Student: The target is an RNA-binding S4 domain-containing protein from the bacterial family Petrotogaceae, possibly one domain of a longer chain. Its sequence: MRLDKFLMNSKIVKRRVLAHDLCEGGKVKKNEKILKPSYKLKENDLITIELANRVITIKIKENTSFEILKEHRK

Student: The binder is an antibody Fv. Starting heavy (VH) and light (VL) chains: VH: QVQLQQSGAELVKPGASVKLSCKASGYAFSLLYLQWVKQRPGQGLEWIGEIARGTKLTNYNQKFKGKATLTVDTSSSTAYMQLSSLTSEDSAVYYCANLLVGFDYWGQGTTLTVSS VL: DVVMTQTPLSLPVSLGDQASISCRSSQSSKHLFGETFLHWYLQKPGQSPKLLIYKVSDRFSGVPDRFSGSGSGTDFTLKISRVEAEDLGVYFCSQYGPSYDTFGGGTKLEIK

This is the structural model for those sequences.
């Protein structure tokens, strides 16, 4: 699944344009690498997402579900 | 398997600084963050702060701002905590850990004794 | 800041007893999607803490099912259905807050 579609389907963002903006703004990373909206997620990817008021780290699960591993406010 | 190896015990005088180390080995992708925890004898655990391995961004418990400074050397997979202006209140065991949700990696602890 | 209060501070038991340890937070802490990051650890003498329960009720790998966690809001409980000698030590709750983490003061589980 594309990263931008995942961000919306998971309800981490409410609109696809916000998912695209996060990626283009360098707010979504894997192992220090900024991910493009078109990045195809893989099981066990560890993704850090900087939202407006918090930073989350997630692990990608089977069928592109996810588990939140860490969350803190900015 | 992931292991966190901490530096040895320290005996220091009040007013000094000390730098404690924590070396990670094993399956490295689970070490996105390293956290530090203080435990005084017979007392509870205090979370000091954390450092993100990749970005080197830090997050501190307000109580420890100005006391603790966290750094990381990614090439050696080693995290450091410097404690400054030491007092007897800083005498404790200090743990490094990776405590992401569902993770349980702790170092063996480093005993710091601040004595005149 | 969130304060975690554990009761009792000391819990003397006989082997085979049920034990119940309480953890109360000063504020309800909910994360994105309503998750509660409340965890329980056991620390045996001379050892680092070990994770027992995470996210209120999830047992960590290898933890016996005699350990169970429950609670919501600000009130949380760890239960041990039948205490064994290996269960003795100090139990800590922790809560990952939105800004940083806090630990409870500990509960010592010891033989009468």
């Amino acid at each position: 699944m594309r990263l931008d579609k995942f961000l919306m389907n998971s309800k981490i963002v409410k609109r696809r344009v916000l998912a695209h903006d996060l990626c283009e703004g360098g707010k979504v990373k894997k192992n220090e690498k900024i991910l493009k909206p078109s990045y195809k997620l893989k099981e066990n990817d560890l993704i850090t997402i900087e939202l407006a008021n918090r930073v989350i780290t997630i692990k990608i699960k089977e069928n592109t579900s996810f588990e939140i591993l860490k969350e803190h406010r900015k | 398997q992931v292991q966190l190896q901490q530096s040895g015990a320290e005996l220091v005088k009040p007013g000094a600084s000390v730098k404690l180390s924590c070396k990670a080995s094993g399956y490295a992708f689970s070490l996105l963050y390293l956290q530090w925890v203080k435990q005084r004898p017979g007392q509870g655990l205090e979370w000091i702060g954390e450092i993100a391995r990749g970005t080197k961004l830090t997050n501190y418990n307000q109580k420890f701002k100005g006391k603790a400074t966290l750094t990381v050397d990614t090439s050696s997979s080693t995290a450091y905590m410097q404690l400054s202006s030491l007092t007897s209140e800083d005498s404790a065991v200090y743990y490094c850990a990776n405590l992401l949700v569902g993770f349980d990696y702790w170092g063996q602890g480093t005993t710091l004794t601040v004595s005149s | 800041d969130v304060v975690m209060t554990q009761t009792p501070l000391s819990l003397p038991v006989s082997l085979g007893d049920q034990a119940s340890i309480s953890c109360r937070s000063s504020q309800s802490s909910k994360h994105l999607f309503g998750e509660t990051f409340l965890h329980w650890y056991l620390q045996k003498p001379g050892q680092s803490p070990k994770l027992l329960i995470y996210k209120v009720s999830d047992r960590f790998s290898g933890v016996p099912d005699r350990f169970s966690g429950s609670g919501s809001g600000t009130d949380f409980t760890l239960k041990i259905s039948r205490v064994e000698a290996e269960d003795l030590g100090v139990y800590f709750c922790s809560q990952y807050g939105p800004s940083y983490d806090t630990f409870g003061g500990g509960t010592k589980l010891e033989i009468k």

Student: Where does it sit on the target?

Tutor: Mostly along the target's last strand, F66 to R73, where nonpolar residues (F66, I68, L69) alternate with charged ones (E67, K70, E71, R73). Heavy E50 forms a salt bridge with K70, and light K55 forms one with E67. Heavy V101 and light P98 pair backbone to backbone with L69 and R73. Light F33 covers K11, I12, F66 and I68, while heavy F29 and L32 rest on L46. Numbers simply count along each chain. Everything here, poses and rankings alike, is a structure model's prediction that no experiment has tested.

Student: First, heavy Y33E in CDR-H1 with light F33S in CDR-L1. Is this mutant a stronger or weaker binder than the incumbent?

Tutor: Weaker, and by a wide margin, the model predicts. The incumbent stays. Heavy Y33 lay against K70 and light F33 covered the K11, I12, F66 and I68 patch. Neither replacement settles into a position the model trusts. Losing two aromatic rings at once probably hurts, though the pair can't be separated.

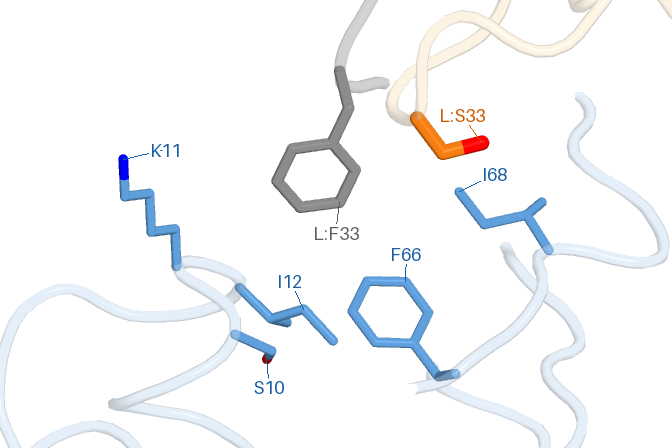
Light F33S, with the old side chain in gray, the new one in orange and target residues S10, K11, I12, F66 and I68 in blue. The close-ups each come from a single predicted structure, whose polar contacts are dashed; the description keeps to bonds found in a majority of the models.

Student: Next, heavy E50D in CDR-H2, light L32S in CDR-L1 and light Y54H in the framework. Is binding to the target tightened or loosened?

Tutor: Seemingly neither; it is predicted to be about level, so the incumbent stays. Heavy D50 keeps the salt bridge to K70, plausibly because it carries the same charge as glutamate. Light S32 keeps its backbone hydrogen bond to E71 and adds another hydrogen bond there. Light H54 gives up only a faint touch on E67.

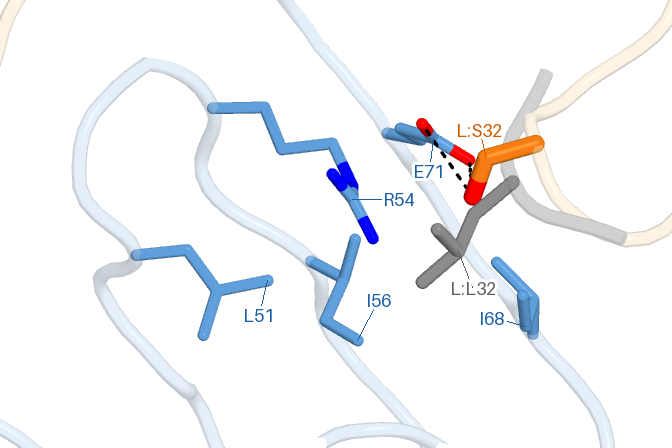
Light L32S, with target residues L51, R54, I56, I68 and E71.

Student: Now three light mutations: F37Y in CDR-L1, with G97K and S99L in CDR-L3. Does binding get worse or better?

Tutor: Worse, most likely, by the model's ranking, and none is kept. F37 sat on I68, while G97 and S99 only grazed E71 and R73. All three new side chains are placed without confidence, so the contacts don't explain the drop. K97 could even have suited the acidic E71.

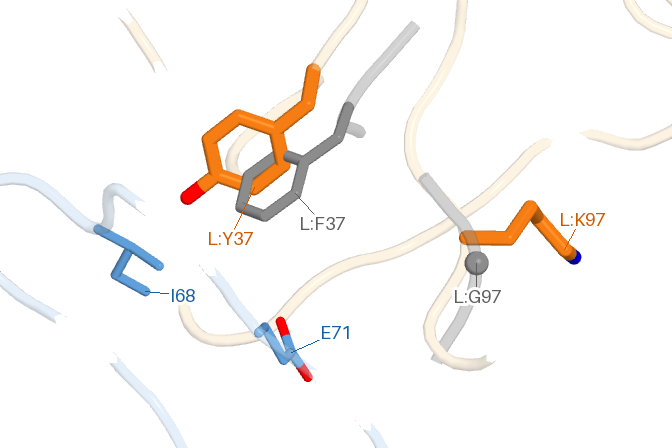
Light F37Y and G97K, with target residues I68 and E71.

Student: Light E35N, alone, in CDR-L1. Would it leave the antibody binding the target any differently from the incumbent?

Tutor: Yes, more strongly, the model predicts, and N35 is carried forward. E35 had no steady contact; N35 just brushes I68. Elsewhere, heavy Y33 gains a hydrogen bond to T57 and light L32 settles on E71, though heavy F103 loses L69. Removing a charge beside nonpolar I68 may help. As the only mutation here, it can take the credit.

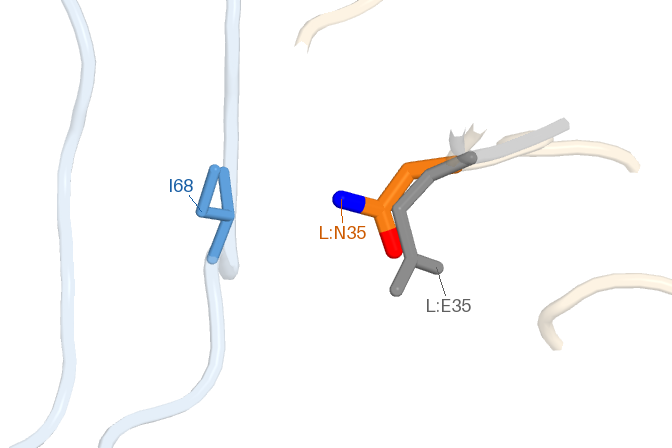
Light E35N, with target residue I68.

Student: Heavy T58I in CDR-H2 with light Y96S in CDR-L3. Would swapping the incumbent for this mutant improve our hit?

Tutor: Yes, a predicted improvement, and both mutations stay. The direct contacts don't explain it: position 58 has no steady contact before or after, and S96 gives up Y96's hold on E71 and H72 for a graze of K70. The gains are in the heavy loop around position 58, where G54's backbone bonds to K29, T55 meets T48 and L57 meets V55.

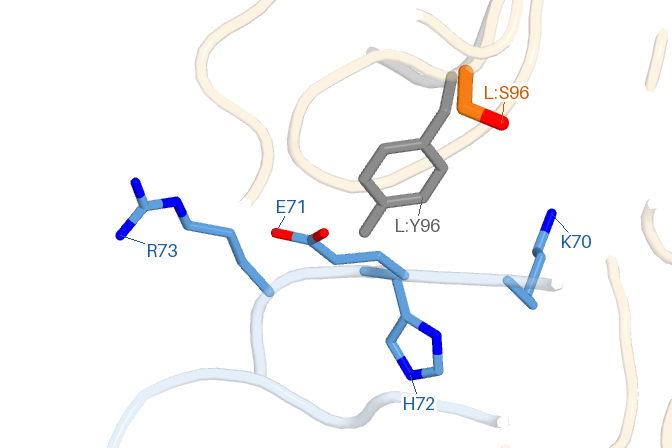
Light Y96S, with target residues K70, E71, H72 and R73.

Student: Heavy V101F in CDR-H3 and light P98W in CDR-L3. Stronger or weaker than the incumbent?

Tutor: Weaker, and far so, in the model's ranking; neither is kept. F101 still touches L69 and adds E67, but the backbone pairing with L69 is gone. W98 likewise loses the backbone pairing with R73 and only skims the strand's end. Heavy R53 also drops its salt bridge with E32. Losing both backbone pairings is the likeliest reason.

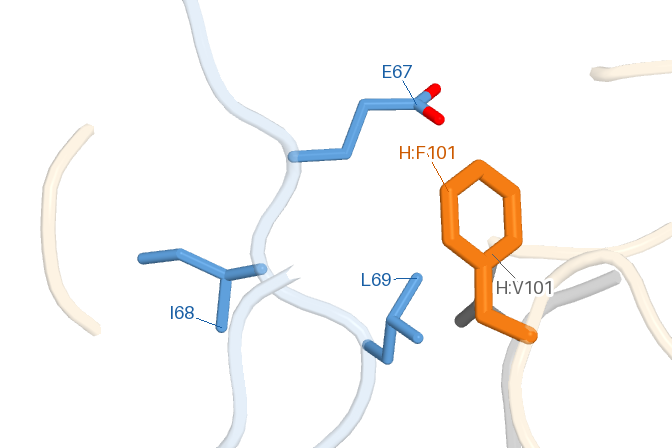
Heavy V101F, with target residues E67, I68 and L69.

Student: Heavy L99N and V101A, both in CDR-H3. Is binding tightened or loosened?

Tutor: Tightened, by the look of the prediction, and both are carried forward. A101 keeps the backbone pairing and the contact with L69 that V101 had. L99 had no steady contact; N99 lightly touches K70. L100 now reaches T57 and F103 regains L69, at the cost of a salt bridge from light D101 to K70. The smaller alanine may give its neighbors room, but the two mutations came together.

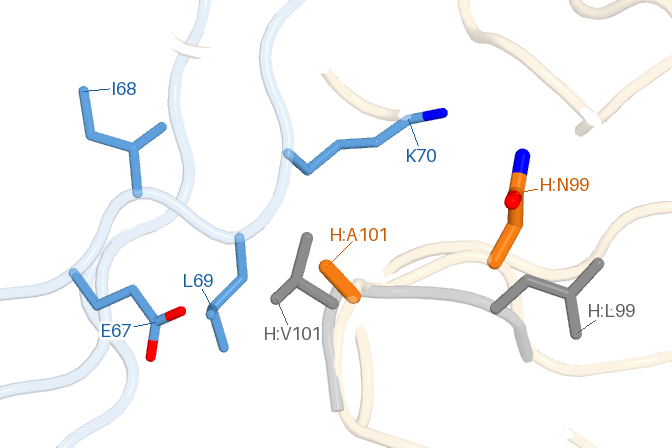
Heavy V101A and L99N, with target residues E67, I68, L69 and K70.

Student: Heavy F29V in CDR-H1, with light S96Y and P98H in CDR-L3. Does binding get worse or better?

Tutor: Better, most likely, the model says, and all three stay. F29 had lost its steady contact by this point; V29 rests on L46. Y96 returns to lie against K70 and H72, where S96 only grazed K70. H98 keeps P98's backbone pairing and contact with R73. Heavy Y27 also gains N31, and N99's backbone now bonds to K70. Tyrosine's larger surface may help, but nothing isolates it.

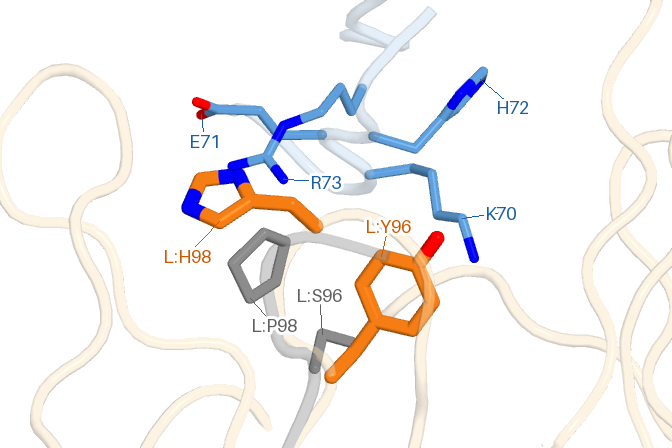
Light P98H and S96Y, with target residues K70, E71, H72 and R73.

Student: Heavy Y27N in CDR-H1, heavy N99Q in CDR-H3 and light Y54K in the framework. Would this mutant bind any differently from the incumbent?

Tutor: Yes, more weakly, by prediction, so the incumbent stays. Y27 hydrogen-bonded to N31's backbone and lay against that residue; N27 does neither. Q99 loses the backbone bond to K70. K54 does gain a salt bridge with E67, as opposite charges should, but that apparently doesn't cover the losses, which include T57's contacts with heavy Y33 and L100.

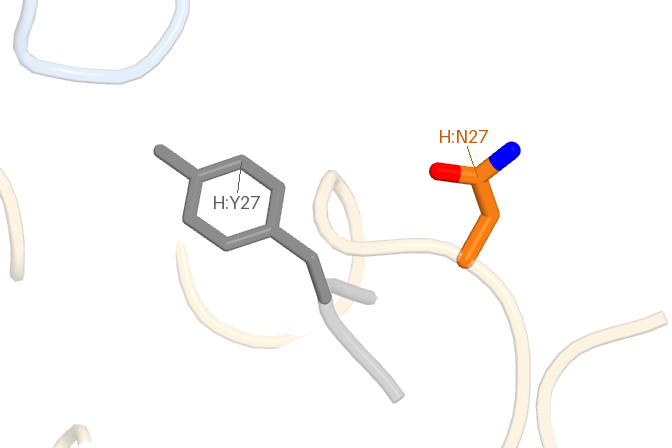
Heavy Y27N, with the old binder laid onto the new pose and no target residue close enough to draw.

Student: Heavy T55N in CDR-H2, heavy F103Y in CDR-H3 and light F33N in CDR-L1. Would the swap improve our hit?

Tutor: No, a predicted setback, and none is kept. N55 loses faint touches on T48 and H72. Y103 holds L69 but lets go of L46, which heavy V29 loses too. Light N33 keeps only a weak brush with F66 and I68, where F33 also covered K11 and I12. A small polar side chain probably suits that largely nonpolar patch poorly.

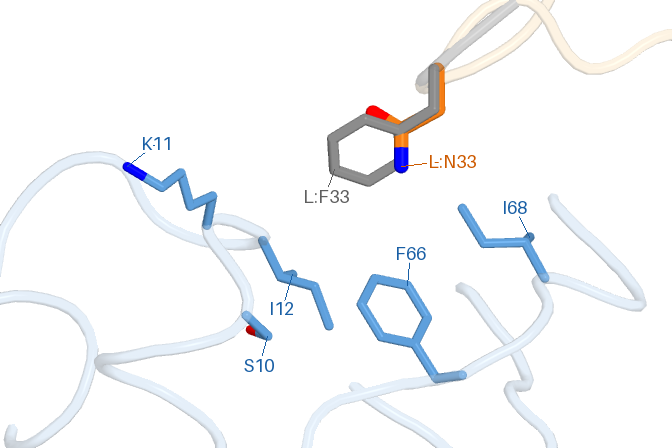
Light F33N, with target residues S10, K11, I12, F66 and I68.

Student: Heavy L57T in CDR-H2 and L100F in CDR-H3. Stronger or weaker?

Tutor: Weaker, the model predicts; the incumbent stays. T57 only skims H72, where L57 sat firmly. F100 keeps L69 and K70 but loses the target's T57. Contacts from heavy Y27 to N31, V29 to L46 and N99 to K70 also go, despite new ones to N31, K29 and the target's own E50. Threonine's smaller nonpolar surface may be part of it.

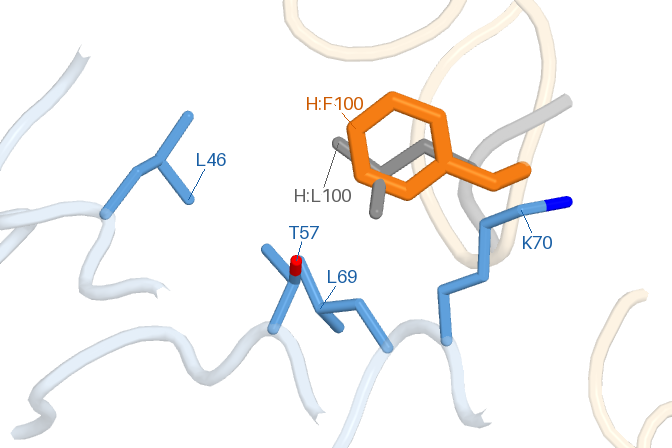
Heavy L100F, with target residues L46, T57, L69 and K70.

Student: Heavy G54T in CDR-H2, light L32V in CDR-L1 and light H98Y in CDR-L3. Tightened or loosened?

Tutor: Loosened, by the look of the prediction, and nothing is kept. T54 loses G54's backbone bond to E32 and only grazes K29, N31 and T48. V32 keeps R54 and its backbone bond to E71, but its side chain no longer rests on E71, perhaps because valine is shorter. Y98 holds R73 just as H98 did, so its contacts don't account for the drop.

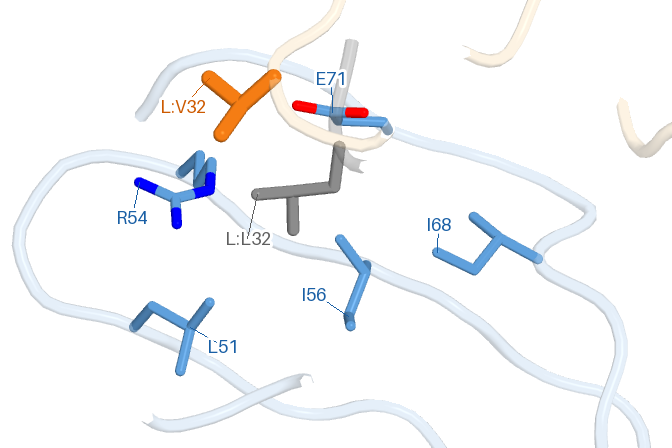
Light L32V, with target residues L51, R54, I56, I68 and E71.

Student: Heavy Y33R in CDR-H1 and L100M in CDR-H3. Does binding get worse or better?

Tutor: Worse, most likely, and by a large predicted margin; the incumbent stays. R33 keeps Y33's hydrogen bonds to T57 and H72, and still lies on K70, but no longer covers T57 and H72. M100 loses K70. Placing arginine against K70 brings like charges together, a plausible cost. The loops also lose N31, L46 and the backbone bond to K70.

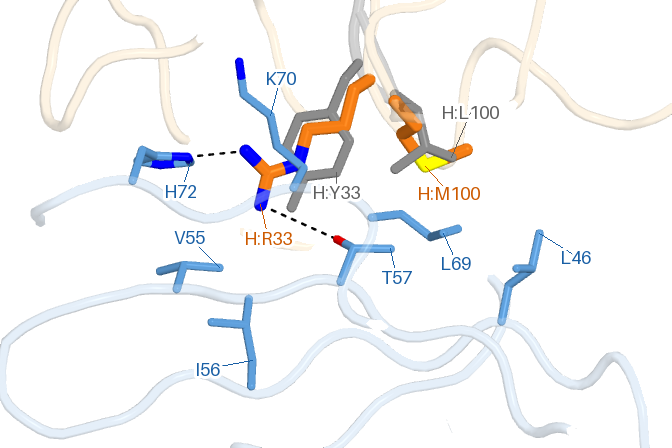
Heavy Y33R and L100M, with target residues L46, V55, I56, T57, L69, K70 and H72.

Student: Heavy L100F again, now with light F33K in CDR-L1. Any different from the incumbent?

Tutor: Yes, far more weakly, by prediction, and neither is kept. F100 again loses T57 while holding L69 and K70. K33 still touches F66 and I68 but gives up K11 and I12; a positive charge is a doubtful fit near K11. Heavy N59 gains H72 and R73, which evidently isn't enough.

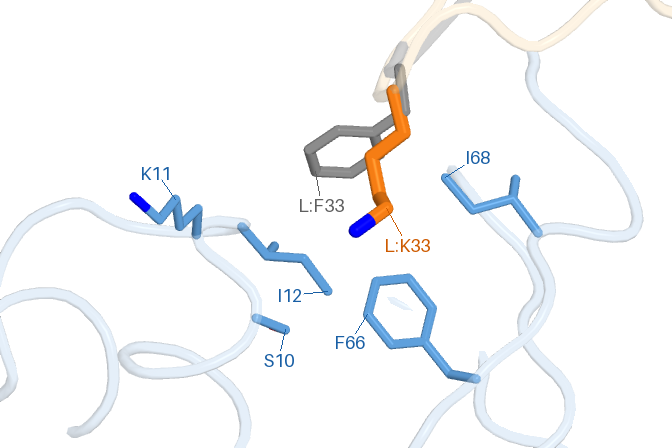
Light F33K, with target residues S10, K11, I12, F66 and I68.

Student: Last, heavy Y27R in CDR-H1, with G54S and L57R in CDR-H2. Would the swap improve our hit?

Tutor: No, it's a lateral change in the model's ranking, and the incumbent stays. R27 loses N31. S54's backbone bond moves from E32 to K29, and the residue now touches T48. R57 keeps H72, adds a hydrogen bond to it, and reaches K74 and R73's backbone. Gains and losses may roughly cancel.

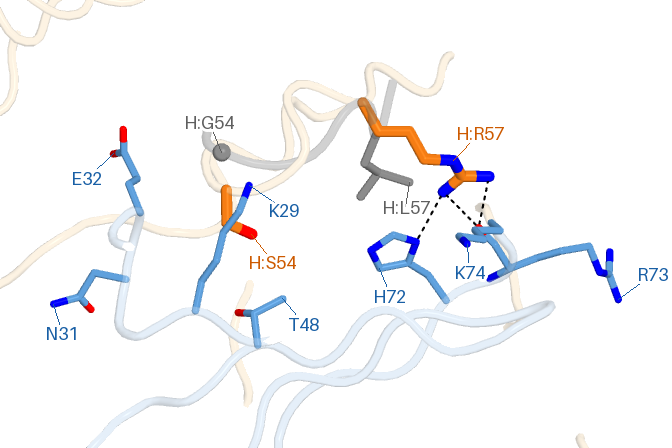
Heavy G54S and L57R, with target residues K29, N31, E32, T48, H72, R73 and K74.

Student: So which design finishes on top?

Tutor: The mutant with heavy F29V and light S96Y and P98H, built on the earlier gains. Against the start it carries heavy F29V, T58I, L99N and V101A, plus light E35N and P98H; light 96 is tyrosine again. It is predicted to be far better than the start, though whether it really binds is unknown.

Final heavy and light chains: VH: QVQLQQSGAELVKPGASVKLSCKASGYAVSLLYLQWVKQRPGQGLEWIGEIARGTKLINYNQKFKGKATLTVDTSSSTAYMQLSSLTSEDSAVYYCANNLAGFDYWGQGTTLTVSS VL: DVVMTQTPLSLPVSLGDQASISCRSSQSSKHLFGNTFLHWYLQKPGQSPKLLIYKVSDRFSGVPDRFSGSGSGTDFTLKISRVEAEDLGVYFCSQYGHSYDTFGGGTKLEIK

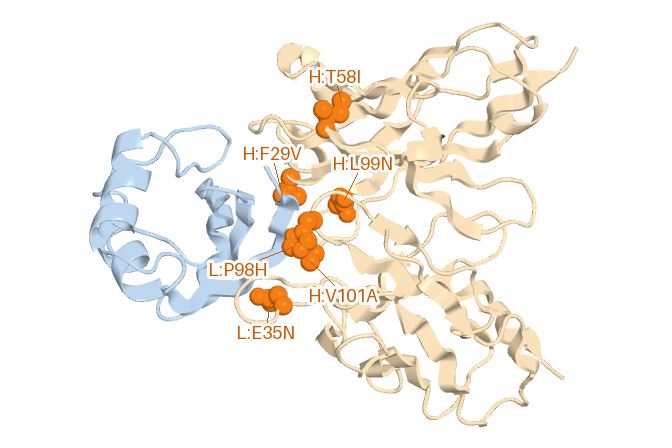
The whole final complex, with the target in pale blue, the binder in pale orange and side chains that differ from the start as orange spheres.

Student: What does this target want from a binder?

Tutor: The predictions favor an aromatic side chain at light 33, over K11, I12, F66 and I68: serine, asparagine and lysine all came in losing mutants. They favor tyrosine at heavy 33, against T57, K70 and H72, since mutants with glutamate or arginine there fell far behind. At heavy 100, leucine spans T57, L69 and K70 better than phenylalanine or methionine. At heavy 101, a small residue that preserves the backbone pairing with L69 looks best; avoid phenylalanine. At light 98, histidine or proline keeps the pairing with R73, and tryptophan loses it. An acid at heavy 50 answers K70, and light K55 answers E67. Heavy 57 seems to accept leucine or arginine over H72, with threonine less promising. Most of these mutations came in groups, so only light E35N has a clear effect of its own.